# Designing a minibinder against bacterial cytidine deaminase

The target is a bacterial cytidine deaminase: MSLPLAQMLELAAQARSRAYAPYSKFLVGACVRSGSGAFFTGCNCENASYPLGICAETAALAAMVQAGEREVQDILVLGSGQGAASALVTPCGGCRQRILEFGHEGTRIHAAAFDEAGRLTVQRSFTLGELLPFAFGLEEPRA

The starting minibinder is: GKKELIKELIELLEKYVKEGDQKLIKEILDKSNDLVEKFPAGDPFSNAFQQVGHYGYKQDIFQIKPVIEKLKKLLQ

Folding the sequences together gives this model.
């Protein structure tokens, strides 16, 4: 596993530990690697009005934008229940579209989980194009 | 038993996918969260119930459909 990917795993795990998810009971951390190679993290922040919940990916992207960056190189997502048990998840449809705003069909999404030994590993990687067969996009308003 | 609870969850999920009734989501989350606790960590059923919690909260029908099929297969 590459050194940047190992750093993304650790950062996403730290972010996940801070998540607020009383309704789903599923804690998610995300780590975005920007075009410059910088890392930005987020965790899910649920709300009693479910549509107002903020996913980990959105929080990480917002942090990247606040730092003045507009391009996603790749993103790692780590989710599990409140115990150490881990289920592999990918970004929901809304979060895939949010990633597309700053990425492209080749942008990589790494799905991580704790294995049976309790070690944190990337279980599978996808391109954004594999997850968004009919993506909608306008002309890119970068700058 | 557990099997009957899992079948009830599947029926709720299928109804939600078919009808789009957002009022079903709270019941779906309550049932899936309860079922997670009835299985050991790492169990394929527990993993599927966690996915129901995550995608159910998000109301992501496209991700819920594969989880329904996974649950049906695990029951065989």

All structures and outcomes here come from computation, and none has been measured in the lab.

## 1. N47L and H54Y

With N47L and H54Y, both in binder helix 3, the first candidate comes out ahead of the starting design in the prediction. Leu47 keeps the asparagine's contact with target Ala87 and adds Ser86. Tyr54 lies against target Phe26 and Val89, as the histidine did, and also reaches Val28.

The larger ring probably covers this hydrophobic patch better, though the gain cannot be assigned to either mutation alone. Nearby, the binder's Asn33 and Gln50 gain hydrogen bonds to target Gln82 and Ala85, respectively. This candidate becomes the parent, the design on which further mutations are made.

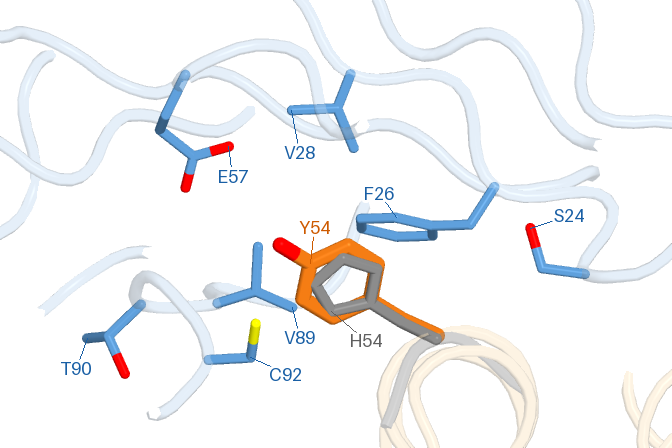
H54Y beside target Phe26, Val28 and Val89, with the old side chain in gray, the new one in orange and target residues in blue. The close-ups each come from a single predicted structure, whose polar contacts are dashed; the description keeps to bonds found in a majority of the models.

## 2. L47Y and Y54S

Changing the same positions again, with L47Y and Y54S, puts the candidate behind the parent in the prediction. Tyr47 extends its contacts to target Ala85, but Ser54 retains only Phe26, leaving Val28 and Val89. Serine is probably too small and polar for that patch, and the extra reach at position 47 does not appear to compensate.

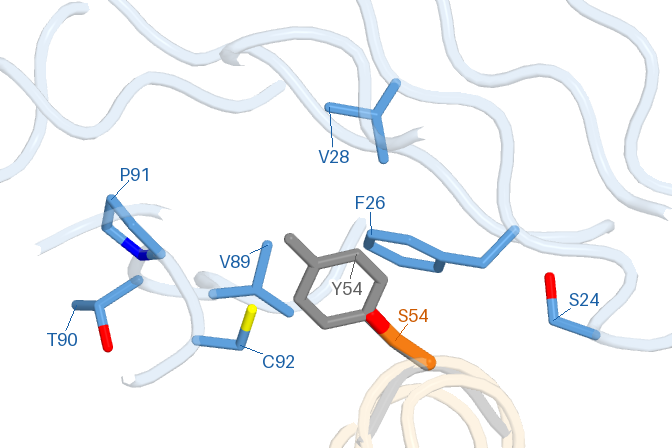
Y54S with target Phe26, Val28 and Val89.

## 3. K26A and Y57Q

K26A in helix 2, paired with Y57Q in helix 3, comes out behind in the prediction. Binder position 26 only grazes target Tyr50 with either side chain, so position 57 is the likelier cause.

The parent's Tyr57 nestles among target Tyr23, Ser24, Glu46, Tyr50 and Gly53, and hydrogen-bonds to the backbone of target Asn47 and Tyr50. Glutamine loses those bonds, along with the Tyr23 and Gly53 contacts.

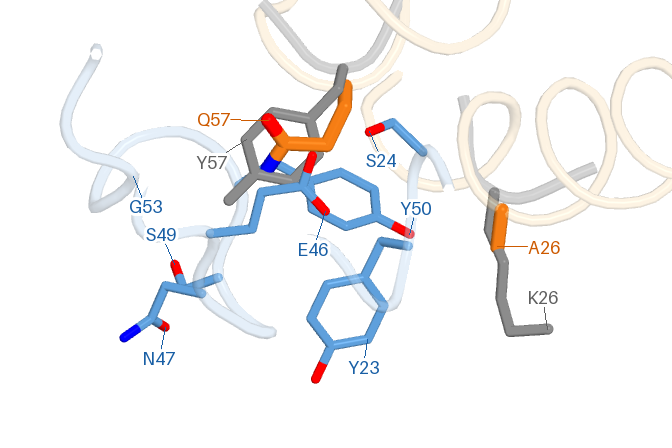
Y57Q and K26A with target Tyr23, Glu46, Asn47 and Tyr50.

## 4. L29M and L47I

The prediction places L29M plus L47I far behind the parent. In helix 2, Leu29 touches target Tyr23 and Tyr50, whereas methionine trades Tyr50 for Ser24. Ile47 holds on to target Ala87 but loses Ser86, and the binder's Tyr55 slips off target Val89. Both mutations preserve hydrophobicity, which suggests that side-chain shape matters at one or both sites.

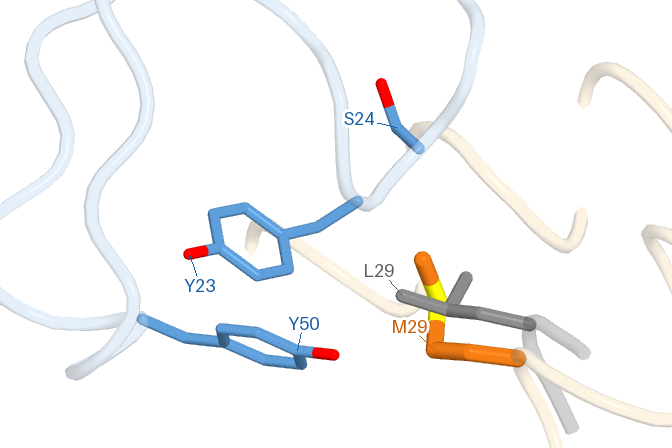
L29M near target Tyr23, Ser24 and Tyr50.

## 5. Y57L

On its own, Y57L comes out behind in the prediction. Leucine still meets target Ser24, Glu46 and Tyr50, but it no longer reaches Tyr23 or Gly53, and the hydrogen bonds to the target backbone disappear. This isolates the value of the binder's Tyr57. Glutamine and leucine lose the same contacts, so the site seems to favor a long aromatic side chain with a polar tip.

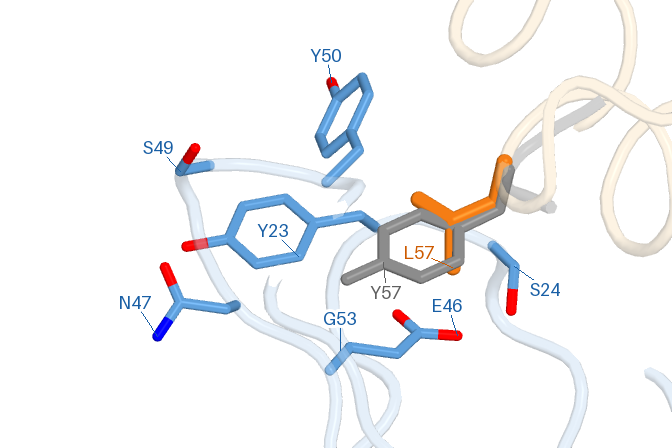
Y57L among target Tyr23, Ser24, Glu46 and Tyr50.

## 6. K26L and Y57L

Combining K26L with Y57L leaves the candidate far behind the parent in the prediction. Leu57 again lacks the tyrosine's hydrogen bonds, this time touching target Tyr23, Glu46 and Tyr50. Leu26 settles against target Tyr50, which the lysine only brushed, while the binder's Leu29 loses that same ring.

The setback is larger than with Y57L alone, perhaps because the new leucine displaces a more useful contact.

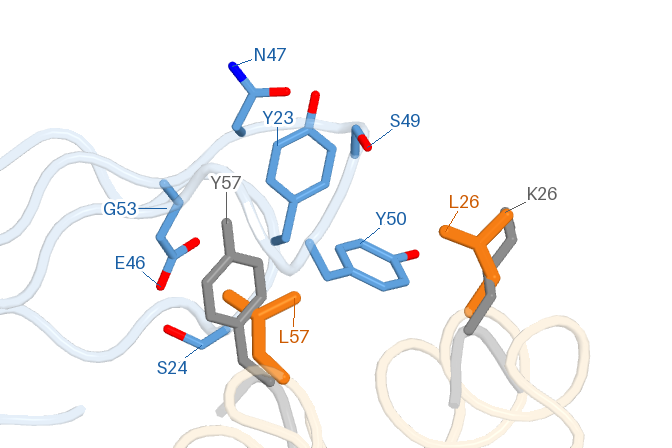
Y57L and K26L with target Tyr23, Glu46 and Tyr50.

## 7. L29F and F62W

L29F, together with F62W in helix 4, comes out far behind in the prediction. Phe29 keeps target Tyr23 but gives up Tyr50, a loss also seen in candidates 4 and 6. Binder position 62 has no lasting contact with the target before or after, so the contacts cannot explain any part the tryptophan plays.

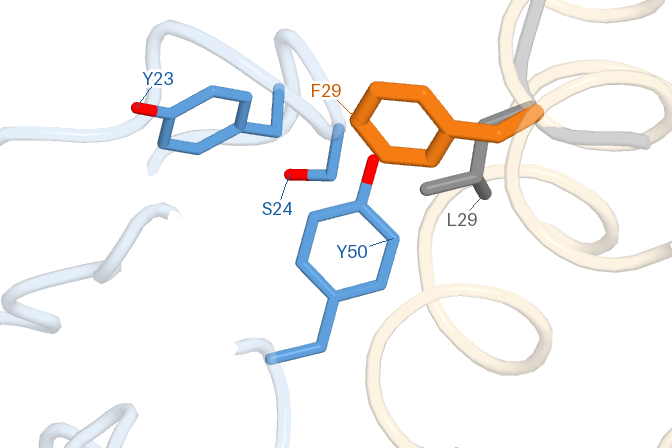
L29F beside target Tyr23, Ser24 and Tyr50.

## 8. G53A

The single mutation G53A in binder helix 3 comes out ahead in the prediction. Glycine hardly reaches target Ser24, while alanine's methyl group rests against it. Filling that small gap is a plausible reason, and alanine also favors a helix more than glycine does. The gain comes despite a lost hydrogen bond between binder Asp60 and target Gly93, and Ala53 joins the parent.

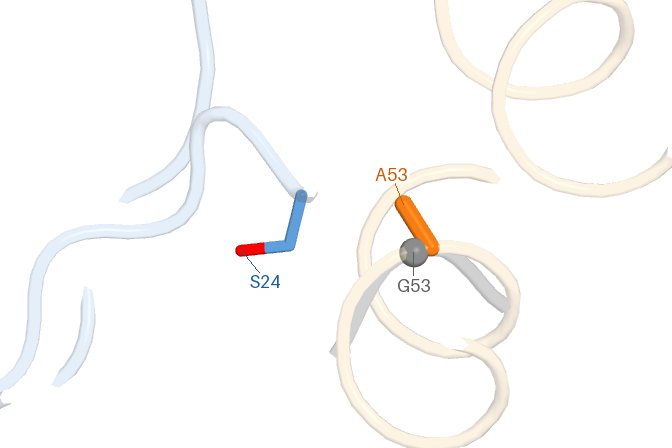
G53A next to target Ser24.

## 9. F49L

F49L, also in helix 3, comes out about level with the parent in the prediction. Neither side chain engages the target consistently, which fits the neutral result. The binder's Leu47 picks up target Ala85 without evident benefit, and the parent keeps Phe49.

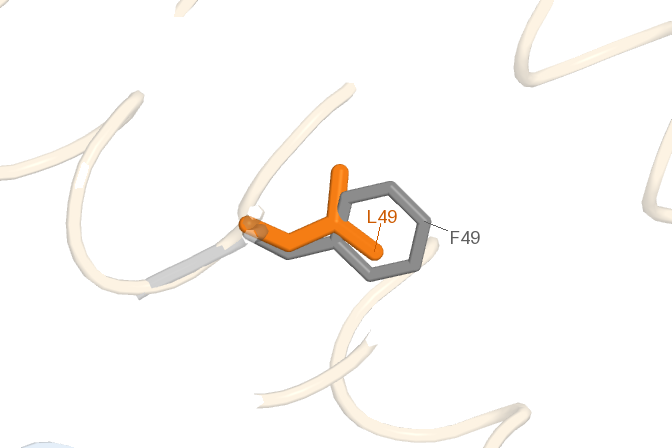
F49L, with no target residue close enough to be drawn.

## 10. Y55Q and Q63Y

With Y55Q in helix 3 and Q63Y in helix 4, the candidate falls far behind in the prediction. The parent's Tyr55 leans on target Val89 and hydrogen-bonds to the Thr90 backbone, while Gln55 finds no stable partner. The parent's Gln63 bonds to target Thr90 and to the backbone of Thr90 and Pro91, but Tyr63 instead contacts and bonds to target Arg96.

Both positions thus let go of the same target loop, and Arg96 seems a poor substitute.

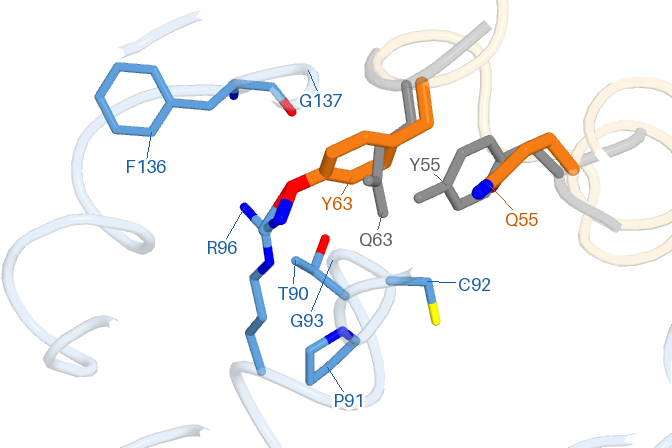
Q63Y and Y55Q with target Thr90, Pro91 and Arg96.

## 11. L47I and Y54H

This candidate combines L47I with the reversion Y54H and comes out behind in the prediction. Ile47 loses target Ser86 and His54 loses target Val28, the very contacts these positions gained in candidate 1. The binder's Gln50 also drops its hydrogen bonds to the backbone of target Ala85 and Ala87. That supports Leu47 and Tyr54 as a pair, without separating their contributions.

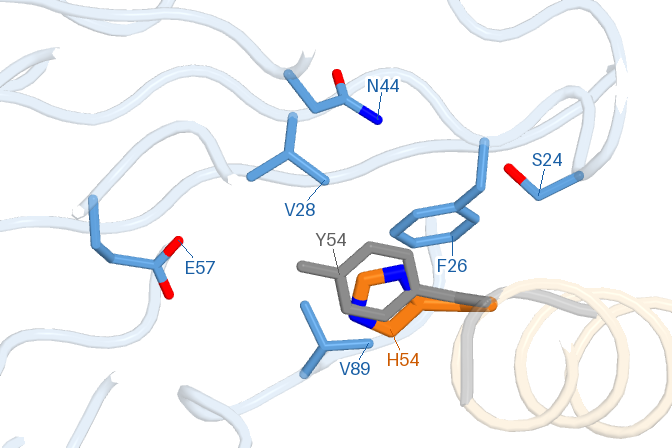
Y54H facing target Phe26, Val28 and Val89.

## 12. A41D and K58Q

A41D, in the loop before helix 3, and K58Q, within that helix, together come out ahead in the prediction. Ala41 merely skims target Ala84 and Ala85. Aspartate fits against Gly83 and Ala84 and hydrogen-bonds to the backbone of Ala84 and Ala85, as suits a carboxylate near exposed backbone NH groups. The binder's Leu47 also gains target Ala85.

Position 58 touches target Cys92 as either lysine or glutamine. The contacts therefore point to Asp41, although no candidate tests it alone. Both mutations pass into the parent.

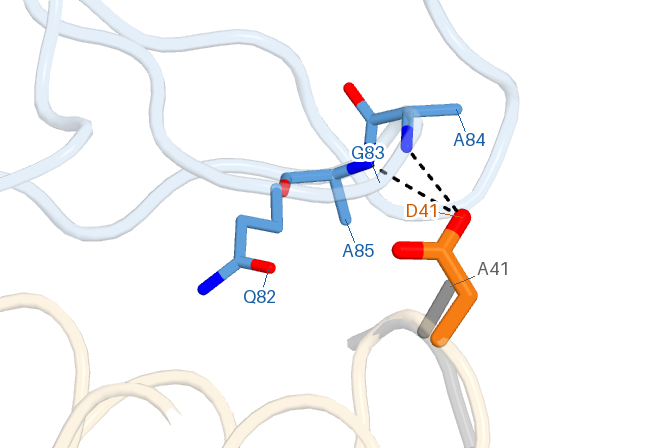
A41D alongside target Gln82, Gly83, Ala84 and Ala85.

## 13. N33Y and Y54I

The prediction puts N33Y in helix 2, combined with Y54I, behind the new parent. Tyr33 preserves the hydrogen bond to the target's Tyr23 backbone and spreads over Tyr23, Ser24 and Lys25, but the backbone hydrogen bond with target Gln82 is gone. Ile54 touches only target Phe26, losing Val28 and Val89. Hydrophobicity without the tyrosine's reach appears insufficient there, though either mutation could contribute.

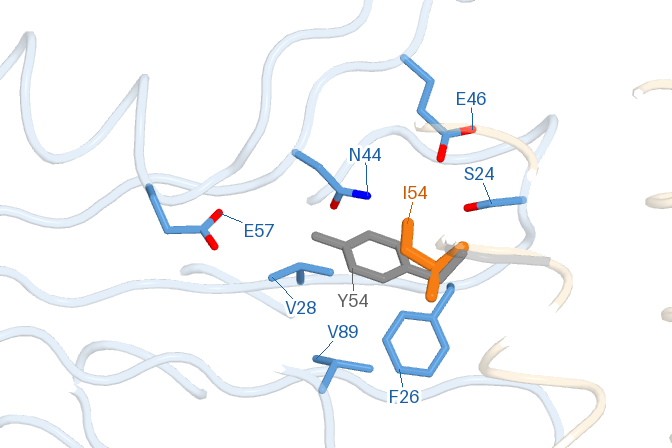
Y54I with target Phe26, Val28 and Val89.

## 14. N33Q and Y54N

N33Q with Y54N comes out far behind in the prediction. Gln33 adds a hydrogen bond to the target's Ser24 backbone while losing the link to Gln82. Asn54, like serine and isoleucine before it, keeps only target Phe26. A short polar side chain facing a hydrophobic patch is a likely liability, but the contacts do not clearly explain why this drop is so large.

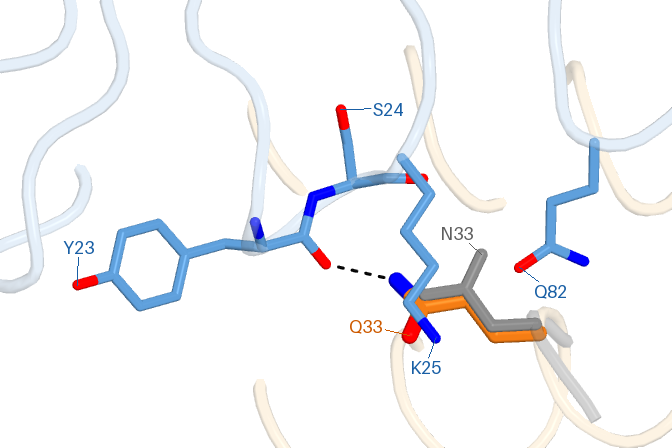
N33Q near target Tyr23, Ser24, Lys25 and Gln82.

## 15. I25F and Q63M

Carrying I25F in helix 2 and Q63M in helix 4, this candidate lands far behind in the prediction. Binder position 25 contacts target Tyr50 either way. Met63 only grazes target Thr90 and Arg96, and the glutamine's hydrogen bonds to Thr90 and Pro91 vanish.

New bonds from binder Tyr55 to target Thr90 and from binder Asp60 to target Gly93 do not rescue the design. Taken with candidate 10, this suggests that the Gln63 amide matters.

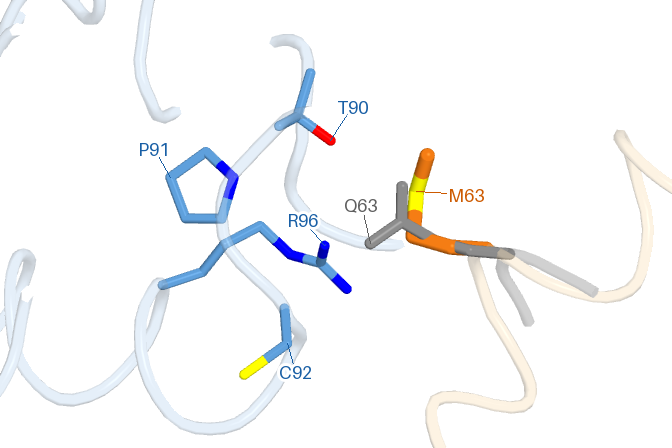
Q63M beside target Thr90, Pro91, Cys92 and Arg96.

## 16. D41Q and L47M

The pair D41Q and L47M comes out behind in the prediction. Gln41 still touches target Gly83 and bonds to the Ala84 backbone, but loses the bond to Ala85. Met47 loses target Ser86, and the binder's Asn33 and Gln50 shed hydrogen bonds to the same loop. Longer, more flexible side chains may hold this stretch of the target less well.

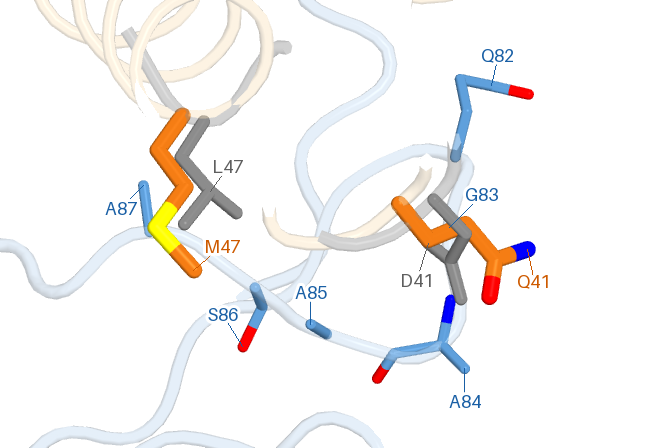
D41Q and L47M along the target loop from Gln82 to Ala87.

## 17. L29F and G42F

L29F plus the loop mutation G42F ends up behind the parent in the prediction. Here Phe29 retains both target Tyr23 and Tyr50. Phe42 lies against target Ala84, Ala85, Asp115 and Glu116, a surface that glycine scarcely reached.

However, the neighboring Asp41 shifts its packing from target Gly83 and Ala84 to Ala85, and binder Val36 loses target Gln82. The bulky ring may gain its contacts by disturbing existing ones.

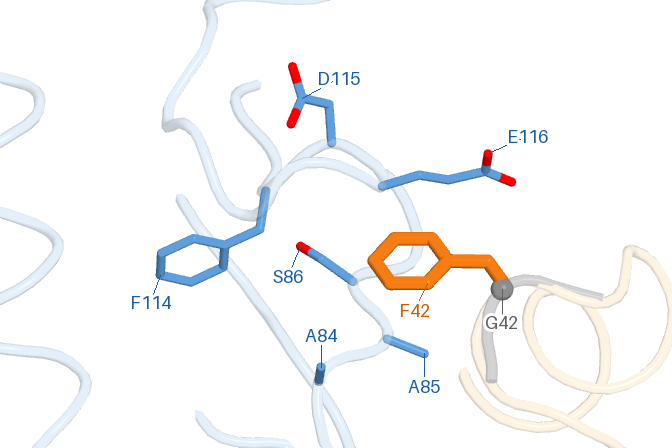
G42F with target Ala84, Ala85, Asp115 and Glu116.

## The final design and what the target favors

The best design is candidate 12, which carries A41D, N47L, G53A, H54Y and K58Q and comes out far ahead of the start in the prediction, with a confidently modelled interface.

Its sequence is: GKKELIKELIELLEKYVKEGDQKLIKEILDKSNDLVEKFPDGDPFSLAFQQVAYYGYQQDIFQIKPVIEKLKKLLQ

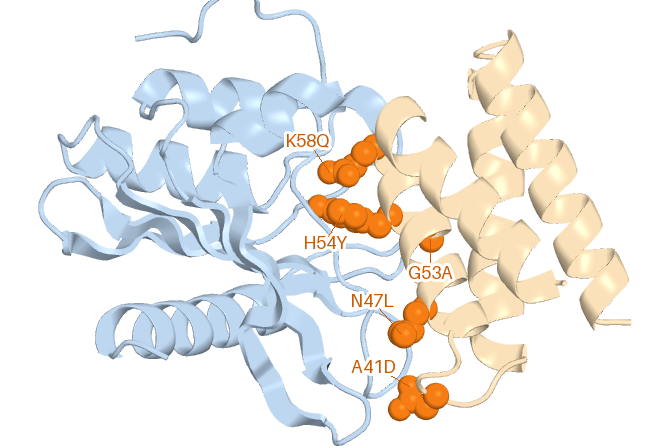
The whole final complex, with the target in pale blue, the binder in pale orange and side chains that differ from the start as orange spheres.

The predictions favor an interface centered on tyrosines in binder helix 3. Tyr54 spans the hydrophobic patch of target Phe26, Val28 and Val89, while Tyr57 combines ring packing with hydrogen bonds to the backbone of target Asn47 and Tyr50. Beside them, alanine at binder position 53 fills the gap at target Ser24. Leucine is the preferred side chain at position 47, along target Ala85 to Ala87, and at position 29, against target Tyr23 and Tyr50.

Around that core, the predictions favor polar groups that meet the backbone of the target's loops. The binder's Asp41 does so at Ala84 and Ala85, its Tyr55 at Thr90, and its Gln63 at Thr90 and Pro91. Binder Gln50 and Gln51 make similar bonds but are never varied. Of all these preferences, only those at positions 53 and 57 rest on single mutations, and the others are inferred from pairs.

The changes to avoid, as modelled, are smaller side chains at binder positions 54 and 57, loss of the amide at 63, and hydrophobic replacements that pull position 29 off target Tyr50 or gain new contacts at a neighbor's expense.